# Side-chain swaps in a minibinder against a Bacteroidota acyl-CoA thioesterase

The target was an acyl-CoA thioesterase from Bacteroidota, possibly a single domain of the protein. Its binding site spanned a largely nonpolar stretch of β-strands, the adjoining loops and one side of a helix. All structures and binding outcomes described here were computed, not measured.

Target sequence: MKHTTELKIRGYHLDGYGHVNNARYLELLEEARWQYLDIINAKSYFEERNLAFVVVNINISYKYPITQGQTLRIETEPSKKGNTSWIFHQIGYLNDSSTQVIDAVVTFVLLDAKTGKPVKVNEEMQEVLLPR

Starting binder, 82 residues: DEFSIALFMFFAVLRNAKENGIDDPETKKAARRLLKFLKKMEKELKAEGDEDDEDILEVAELMREGVEEYLKSGKFSFFFLQ

The two are predicted to dock like this:
């Protein structure tokens, strides 16, 4: 499943020179991931199973500048990566165009909150996190 | 334990990046400390060969790859811990 998040760029996203601060992209991408997780009701699933959602790698390619008054349209799509890991692939577009502003691969794991150890991917988790 | 420490160090790098910037010298310094720690931890776990550490090693390698890319390229190849 793919989810679209639209975020208007405001003055408080900019550095002193009028461009979106690079660290702000981290927050914008995070908001989009939380919107996805909210839509699939993942928070209750994690809570019921004592799971902690943890990002352990993020790779961002910055492709085009964006500034105040423009909209960053982020498409977020999760997938299985490895034995204990998952990906959110997040592509941000400029306004309603096909111009890519950012392309991010966000790798996360689920930790058992009691032991602090990674939890292996299983079928139930894939059905919850990767709905069709 | 060492994995919990690695996660804490990872979080500290991300917190500093968010507060002070990805290019901030303290962010890079924190990233270098984490890289050293991860390399040592991975080496020790691999030498022991304990099958129960397989999942921890996978996560440690993911974190190390992200930190190495960040330090090497200076690009938006970095990692983020909630």
């Amino acid at each position: 499943m793919k989810h679209t998040t639209e975020l208007k760029i405001r003055g408080y996203h900019l550095d002193g020179y009028g461009h979106v601060n690079n660290a702000r992209y981290l927050e914008l991408l995070e908001e989009a991931r939380w919107q996805y997780l909210d839509i699939i009701n993942a928070k209750s699933y994690f809570e019921e199973r004592n799971l902690a959602f943890v990002v352990v790698n993020i790779n961002i390619s910055y492709k085009y500048p964006i500034t105040q008054g423009q909209t960053l349209r982020i498409e977020t799509e999760p997938s299985k990566k490895g034995n204990t890991s998952w990906i959110f692939h997040q592509i941000g577009y400029l306004n309603d165009s096909s111009t890519q502003v950012i392309d991010a691969v966000v790798t996360f794991v689920l930790l058992d909150a009691k032991t602090g150890k990674p939890v292996k991917v299983n079928e139930e988790m894939q059905e919850v996190l990767l709905p069709r | 334990d060492e994995f919990s420490i690695a996660l804490f160090m990872f979080f500290a790098v991300l917190r500093n990046a968010k507060e002070n910037g990805i290019d901030d010298p303290e962010t890079k310094k924190a990233a270098r400390r984490l890289l050293k720690f991860l390399k040592k931890m991975e080496k020790e776990l691999k030498a022991e060969g304990d099958e129960d550490d397989e999942d921890i090693l996978e996560v440690a390698e993911l974190m190390r790859e992200g930190v190495e890319e960040y330090l090497k390229s200076g690009k938006f190849s970095f990692f983020f811990l909630q």

Initially, the binder's first and third helices presented Phe3, Phe10, Val59, Leu62 and Met63 to a patch that included target Val56 and Pro118. Each trial was built on and compared with the best design so far, called the template.

## 1. L7M

The L7M variant was predicted to be a stronger binder than the starting design and became the template. In the binder's first helix, Leu7 had only grazed target Leu111 and Gly116, and Met7 lay just as lightly against Val54. Binder Glu58 also gained contact with target Gly82. Flexible methionine may have eased the fit, but these small shifts did not clearly explain the gain.

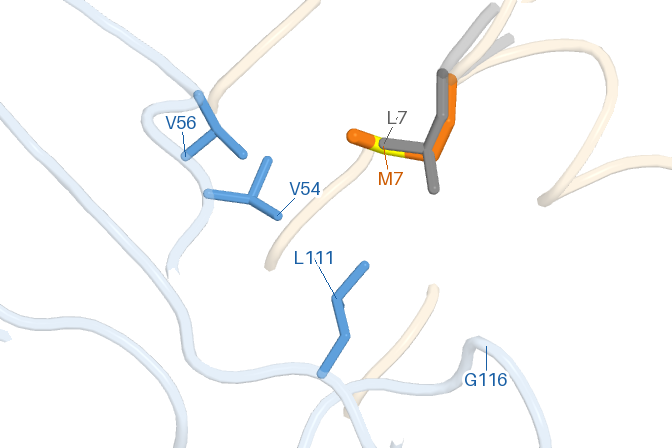
L7M near target Val54, Val56, Leu111 and Gly116, with the old side chain gray, the new one orange and target residues blue. Throughout, dashed lines are the polar contacts of just the one model drawn; the description keeps to bonds found in a majority of the models.

## 2. V59L, F80M and Q82L

Together, V59L, F80M and Q82L greatly reduced predicted binding, and the template was retained. Binder Val59, in the third helix, had nestled against target Val109 and Pro118, whereas Phe80 and Gln82 in the C-terminal loop made only glancing contacts. The variant could not be placed reliably on the target. Leucine may have been too large for the valine's niche, although no swap was tested alone.

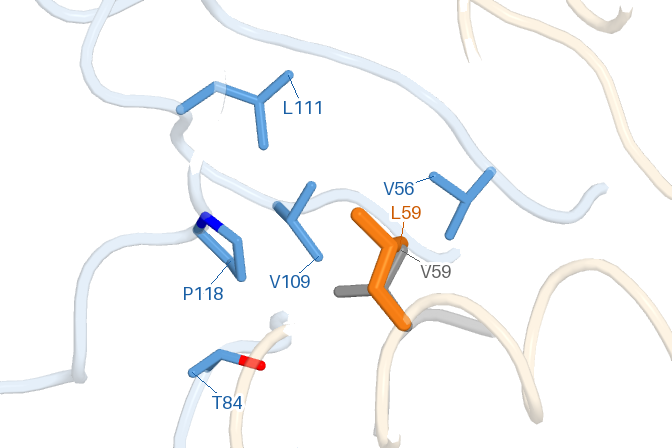
V59L with target Val56, Thr84, Val109, Leu111 and Pro118.

## 3. E58G

With E58G, the binder was expected to grip more loosely than the template, so the swap was dropped. From the third helix, Glu58 had hydrogen-bonded to the backbone of target Asn83 and Thr84 and to the side chains of Thr84 and Ser85. Glycine kept no stable contact. The loss probably reflected removal of a carboxylate well matched to these donors, perhaps compounded by glycine's poor helix propensity.

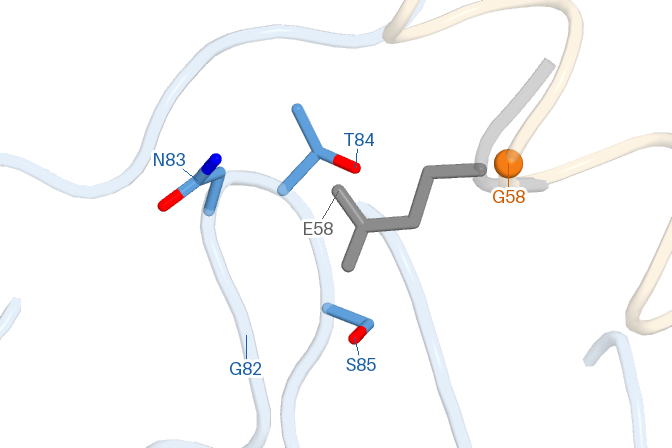
E58G beside target Gly82, Asn83, Thr84 and Ser85.

## 4. E58L, L62I and F76Y

The combination of E58L, L62I and F76Y was predicted to stick less tightly and was not kept. Binder Leu58 merely brushed target Thr84, without the glutamate's hydrogen bonds. Ile62 preserved contact with target Val56 and Thr107 but lacked Leu62's backbone bond to Asn57. In the binder's loop, Tyr76 reached target Asn22, and Gln82 bonded to target Arg33. Given trial 3, losing Glu58 was the likeliest cause.

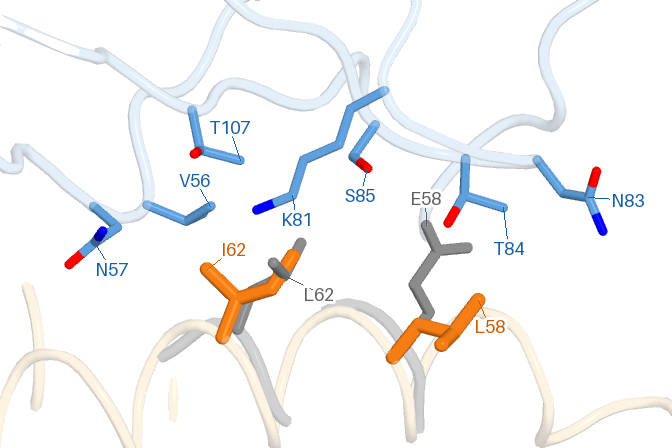
L62I and E58L with target Val56, Asn57, Thr84, Ser85 and Thr107.

## 5. D55Y

D55Y was an affinity-reducing change in the model, and the template stood. Asp55, in the binder's third helix, had formed a salt bridge with target Lys120 while resting against Thr84 and Pro118. Tyrosine hydrogen-bonded to Lys120 but gave up the charge pairing and the Pro118 contact, and binder Glu58 lost its bond to the Thr84 side chain. A small acid apparently suited this spot better than a neutral ring.

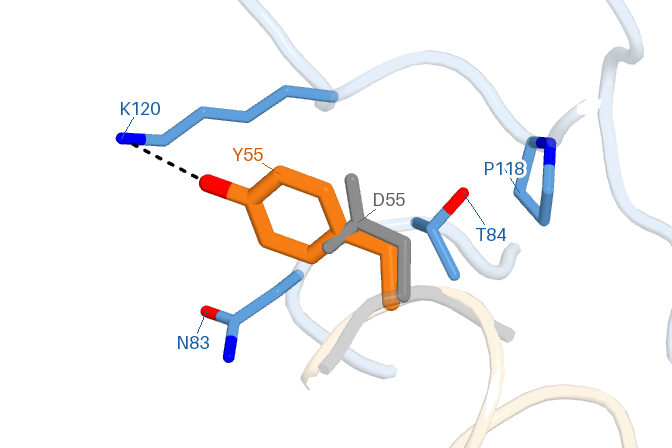
D55Y among target Asn83, Thr84, Pro118 and Lys120.

## 6. F80E

The F80E variant was essentially no different from the template in predicted binding and was not adopted. The binder's loop residue Phe80 had only skimmed target Ile58, and glutamate found no lasting partner. The ring therefore seemed to have contributed little.

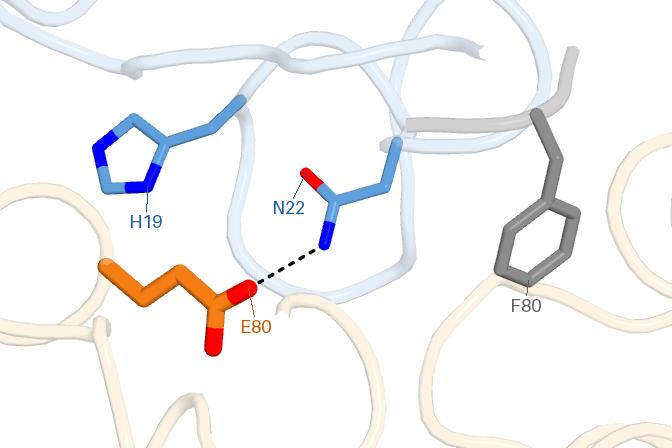
F80E near target His19 and Asn22, with the old binder superposed on the new pose.

## 7. G66T

G66T improved predicted binding, and this variant became the template. Gly66, in the binder's third helix, had scarcely reached target Asn57. Threonine hydrogen-bonded to Asn57 and to the backbone of Val56, while binder Leu62 lost its backbone bond to Asn57. A short hydroxyl-bearing side chain seemed well sized to meet the polar groups of this strand.

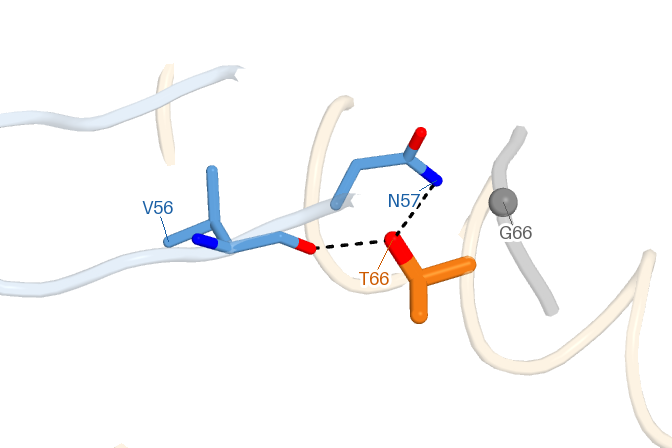
G66T against target Val56 and Asn57.

## 8. M63I, F76A and F79E

Once M63I, F76A and F79E were made, the binder was expected to grip far more tightly, and all were carried forward. In the third helix, Ile63 leaned on target Val56, where Met63 had by then kept no stable contact. In the loop, Ala76 lightly met target Ile58, replacing an unengaged ring. Phe79 had grazed target Leu26 and Ile58, whereas Glu79 contacted Val55 and formed a salt bridge with Arg33, despite the like charge of nearby Glu30.

Binder Ser77 also gained a backbone-to-backbone hydrogen bond with target Ile58, and binder Glu69 bonded to target Asn57. Added nonpolar packing and a better-anchored loop may both have helped, but their shares could not be separated.

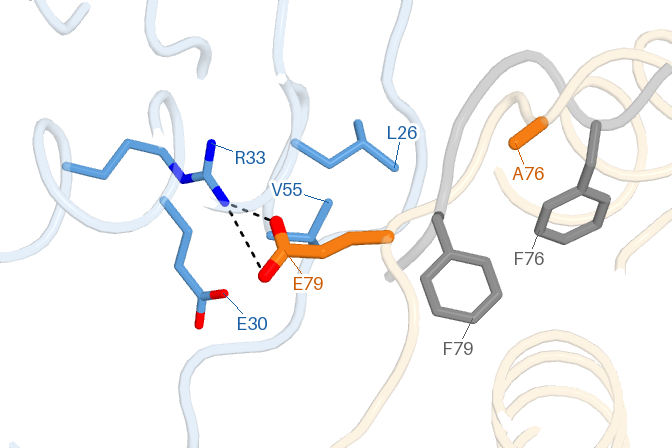
F79E and F76A with target Leu26, Glu30, Arg33 and Val55.

## 9. S4R, E68Q and S77N

With S4R, E68Q and S77N, the binder was predicted to stick about as before, and the template was unchanged. In the first helix, Arg4 bonded to the backbone of target Thr115, which serine had not engaged. Binder position 68 stayed out of contact, and Asn77 kept the main-chain bond to target Ile58, which needs no particular side chain. Loss of the bond from binder Glu69 to target Asn57 may have offset any gain.

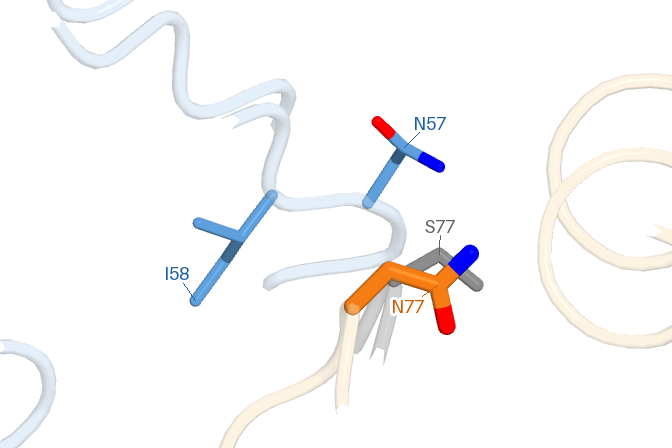
S77N alongside target Asn57 and Ile58.

## 10. D55N, E69R and E79M

The set D55N, E69R and E79M was an affinity-reducing change by prediction and was discarded. Binder Asn55 stayed near target Lys120 without a salt bridge, and Met79 gave up the pairing with target Arg33. Binder Arg69 bonded to target Asn59 and the Ile58 backbone instead of Asn57, while Ser77 lost its bond to target Ile58. The new hydrogen bonds apparently did not compensate for the missing acids.

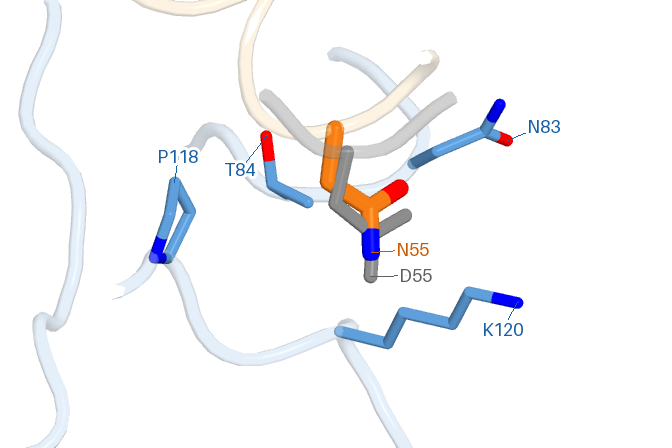
D55N with target Asn83, Thr84, Pro118 and Lys120.

## 11. L62Y, F78D and Q82R

The variant carrying L62Y, F78D and Q82R was predicted to be a much weaker binder and was set aside. Binder Tyr62 retained leucine's contacts with target Val56 and Thr107, reached Lys81 and bonded to Ser85. In the loop, Asp78 bonded to the target's own Tyr62, and Arg82 paired with target Glu30, close to the like-charged Arg33. However, binder Phe3, Ile56 and Glu58 lost contact with target Leu111, Pro118 and Gly82, respectively. The bulky tyrosine may have displaced the helices, though its effect was not isolated.

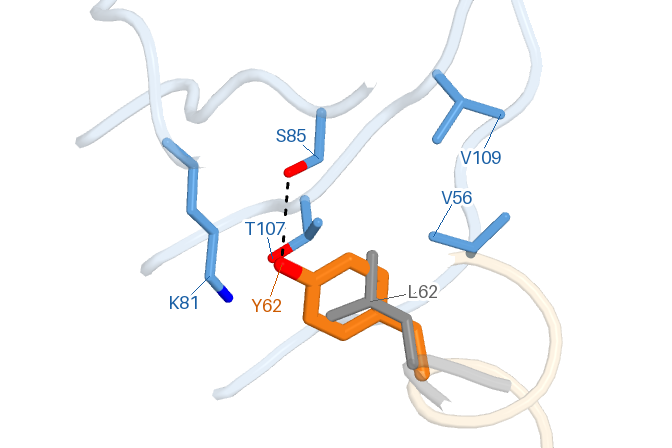
L62Y with target Val56, Lys81, Ser85, Thr107 and Val109.

## 12. F3Y, I63K and T66N

F3Y, I63K and T66N together sharply reduced predicted binding, and none was kept. Binder Phe3 had lain against target Leu111, Gly116 and Pro118, Ile63 against Val56, and Thr66 had bonded to the strand. No trustworthy arrangement of the complex emerged, so the new contacts were unknown. A lysine charge against the nonpolar patch was one plausible cause.

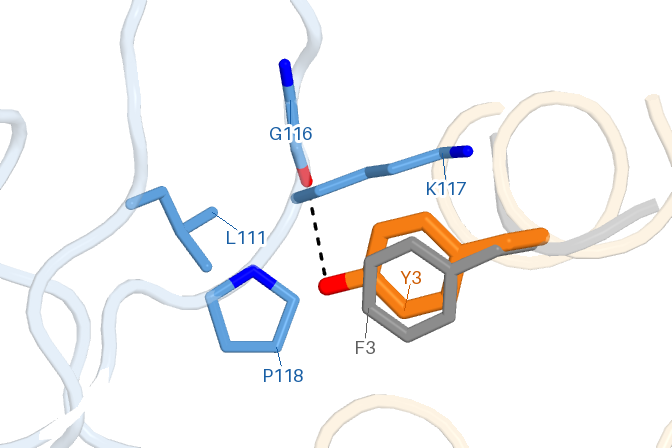
F3Y near target Leu111, Gly116, Lys117 and Pro118.

## 13. T66E

With T66E alone, the binder was expected to grip far more loosely, so threonine stayed. Glutamate touched target Asn57 and bonded to the Ile58 backbone, replacing threonine's bonds to Val56 and Asn57. Binder Phe3, Ile56 and Glu58 lost contact with target Leu111, Pro118 and Asn83, respectively. The longer, charged side chain probably fitted poorly here and shifted the wider interface.

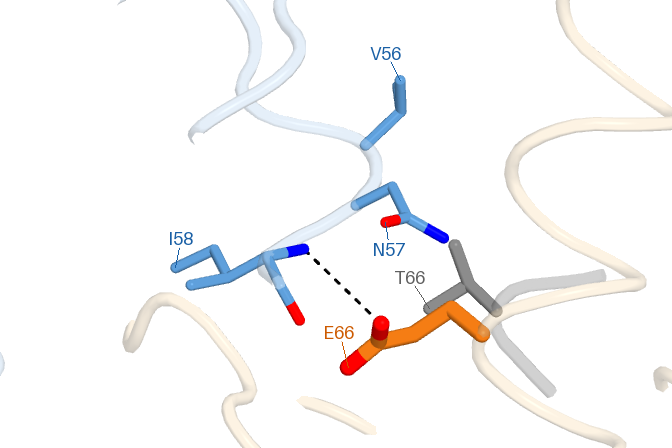
T66E against target Val56, Asn57 and Ile58.

## 14. T66E, A76S and S77D

Combining T66E with A76S and S77D made the binder stick much less tightly in the model, and the template again stood. Binder Glu66 behaved as in trial 13, with the same distant losses. Ser76 and Asp77 only brushed the target, and position 77 lost its backbone bond to target Ile58. Binder Phe80 newly met target Ala23 and Leu26, but T66E alone seemed enough to account for the decline.

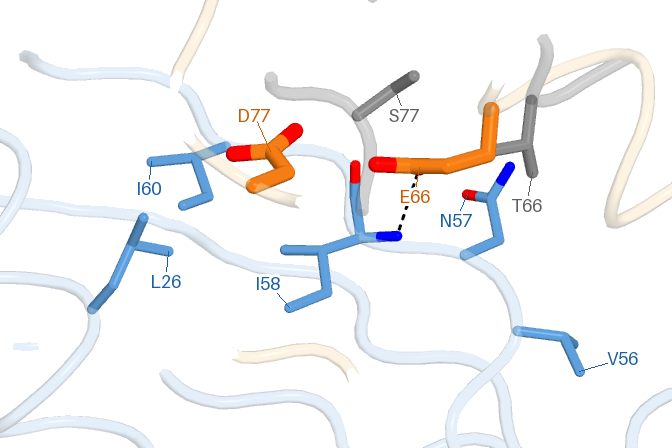
T66E and S77D with target Leu26, Val56, Asn57, Ile58 and Ile60.

## 15. S4R, L62I and F80L

The set S4R, L62I and F80L was a predicted affinity-enhancing change and gave the new template. Unlike serine, binder Arg4 lay along target Thr115 and bonded to the backbone of Lys114 and Thr115. Ile62 kept leucine's contacts with target Val56 and Thr107, and Leu80 settled against target Leu26, where Phe80 had held no stable contact. Binder Met7 replaced Phe3 against target Leu111.

The gain plausibly came from added contacts around a preserved core. No single swap could be credited, particularly as S4R had appeared in a neutral set and L62I in an unfavorable one.

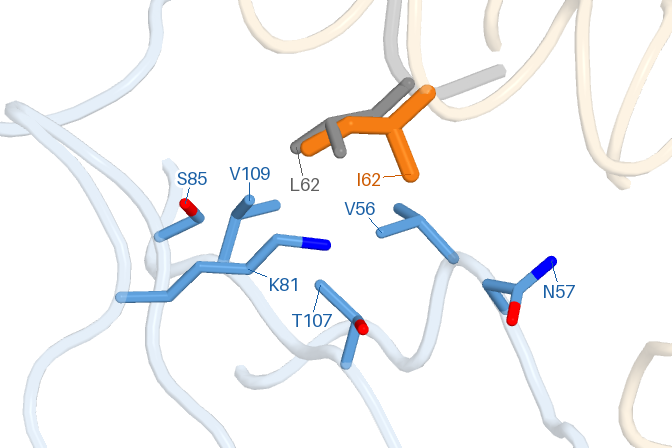
L62I with target Val56, Asn57, Ser85, Thr107 and Val109.

## 16. F11R, A76K and E79K

The variant with F11R, A76K and E79K was predicted to be a far weaker binder and was not kept. In the first helix, Phe11 had rested on target Val54, which arginine only grazed. Neither lysine held a stable contact, and the bonds from binder positions 79 and 77 to target Arg33 and Ile58 disappeared. Charge reversal near Arg33 and poorer nonpolar packing probably both contributed.

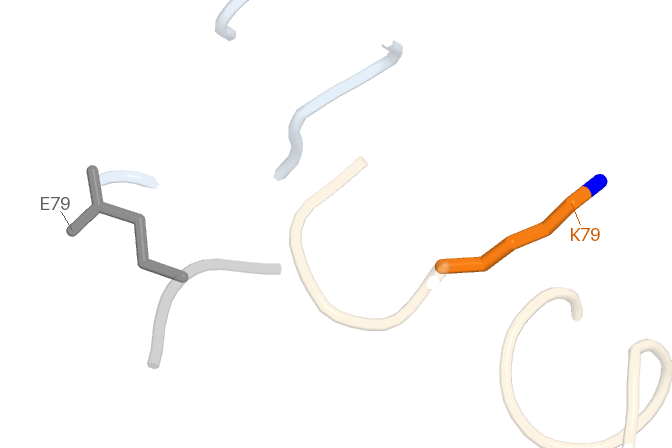
E79K, with the old binder superposed on the new pose and no target residue close enough to be drawn.

## Final design and the target's preferences

The best design was that of trial 15, carrying S4R, L7M, L62I, M63I, G66T, F76A, F79E and F80L. It was predicted to bind far better than the starting design, with a confidently modelled interface.

Final binder: DEFRIAMFMFFAVLRNAKENGIDDPETKKAARRLLKFLKKMEKELKAEGDEDDEDILEVAEIIRETVEEYLKSGKASFELLQ

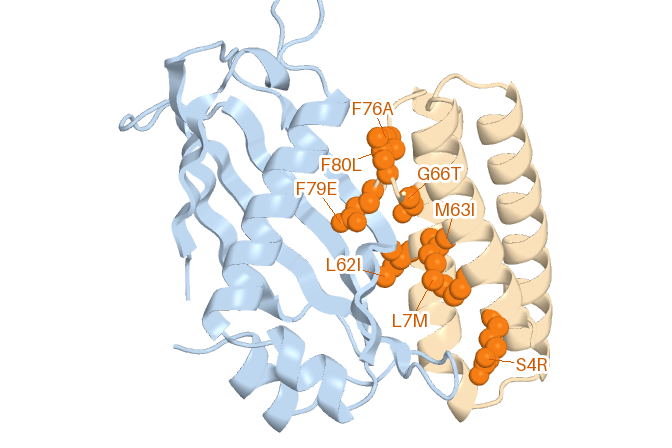
The final complex, with the target pale blue, the binder pale orange and side chains that differ from the start as orange spheres.

The predictions favored a nonpolar core, with binder Phe3, Met7, Phe10, Phe11, Val59, Ile62 and Ile63 covering target Val54, Val56, Thr107, Val109, Leu111 and Pro118. Around it, they favored acids at binder position 55 for target Lys120, at 58 for the Asn83–Ser85 segment and at 79 for Arg33, together with a short, hydrogen-bonding threonine at 66. The backbone bond from binder position 77 to target Ile58 accompanied the better designs, and Arg4 and Leu80 were plausible peripheral aids.

The clearest changes to avoid were removing the acid at binder position 55 or 58 and placing glutamate at 66. On evidence from combined swaps only, the predictions also disfavored larger side chains at 59 and 62 and positive charges at 11, 63 and 79.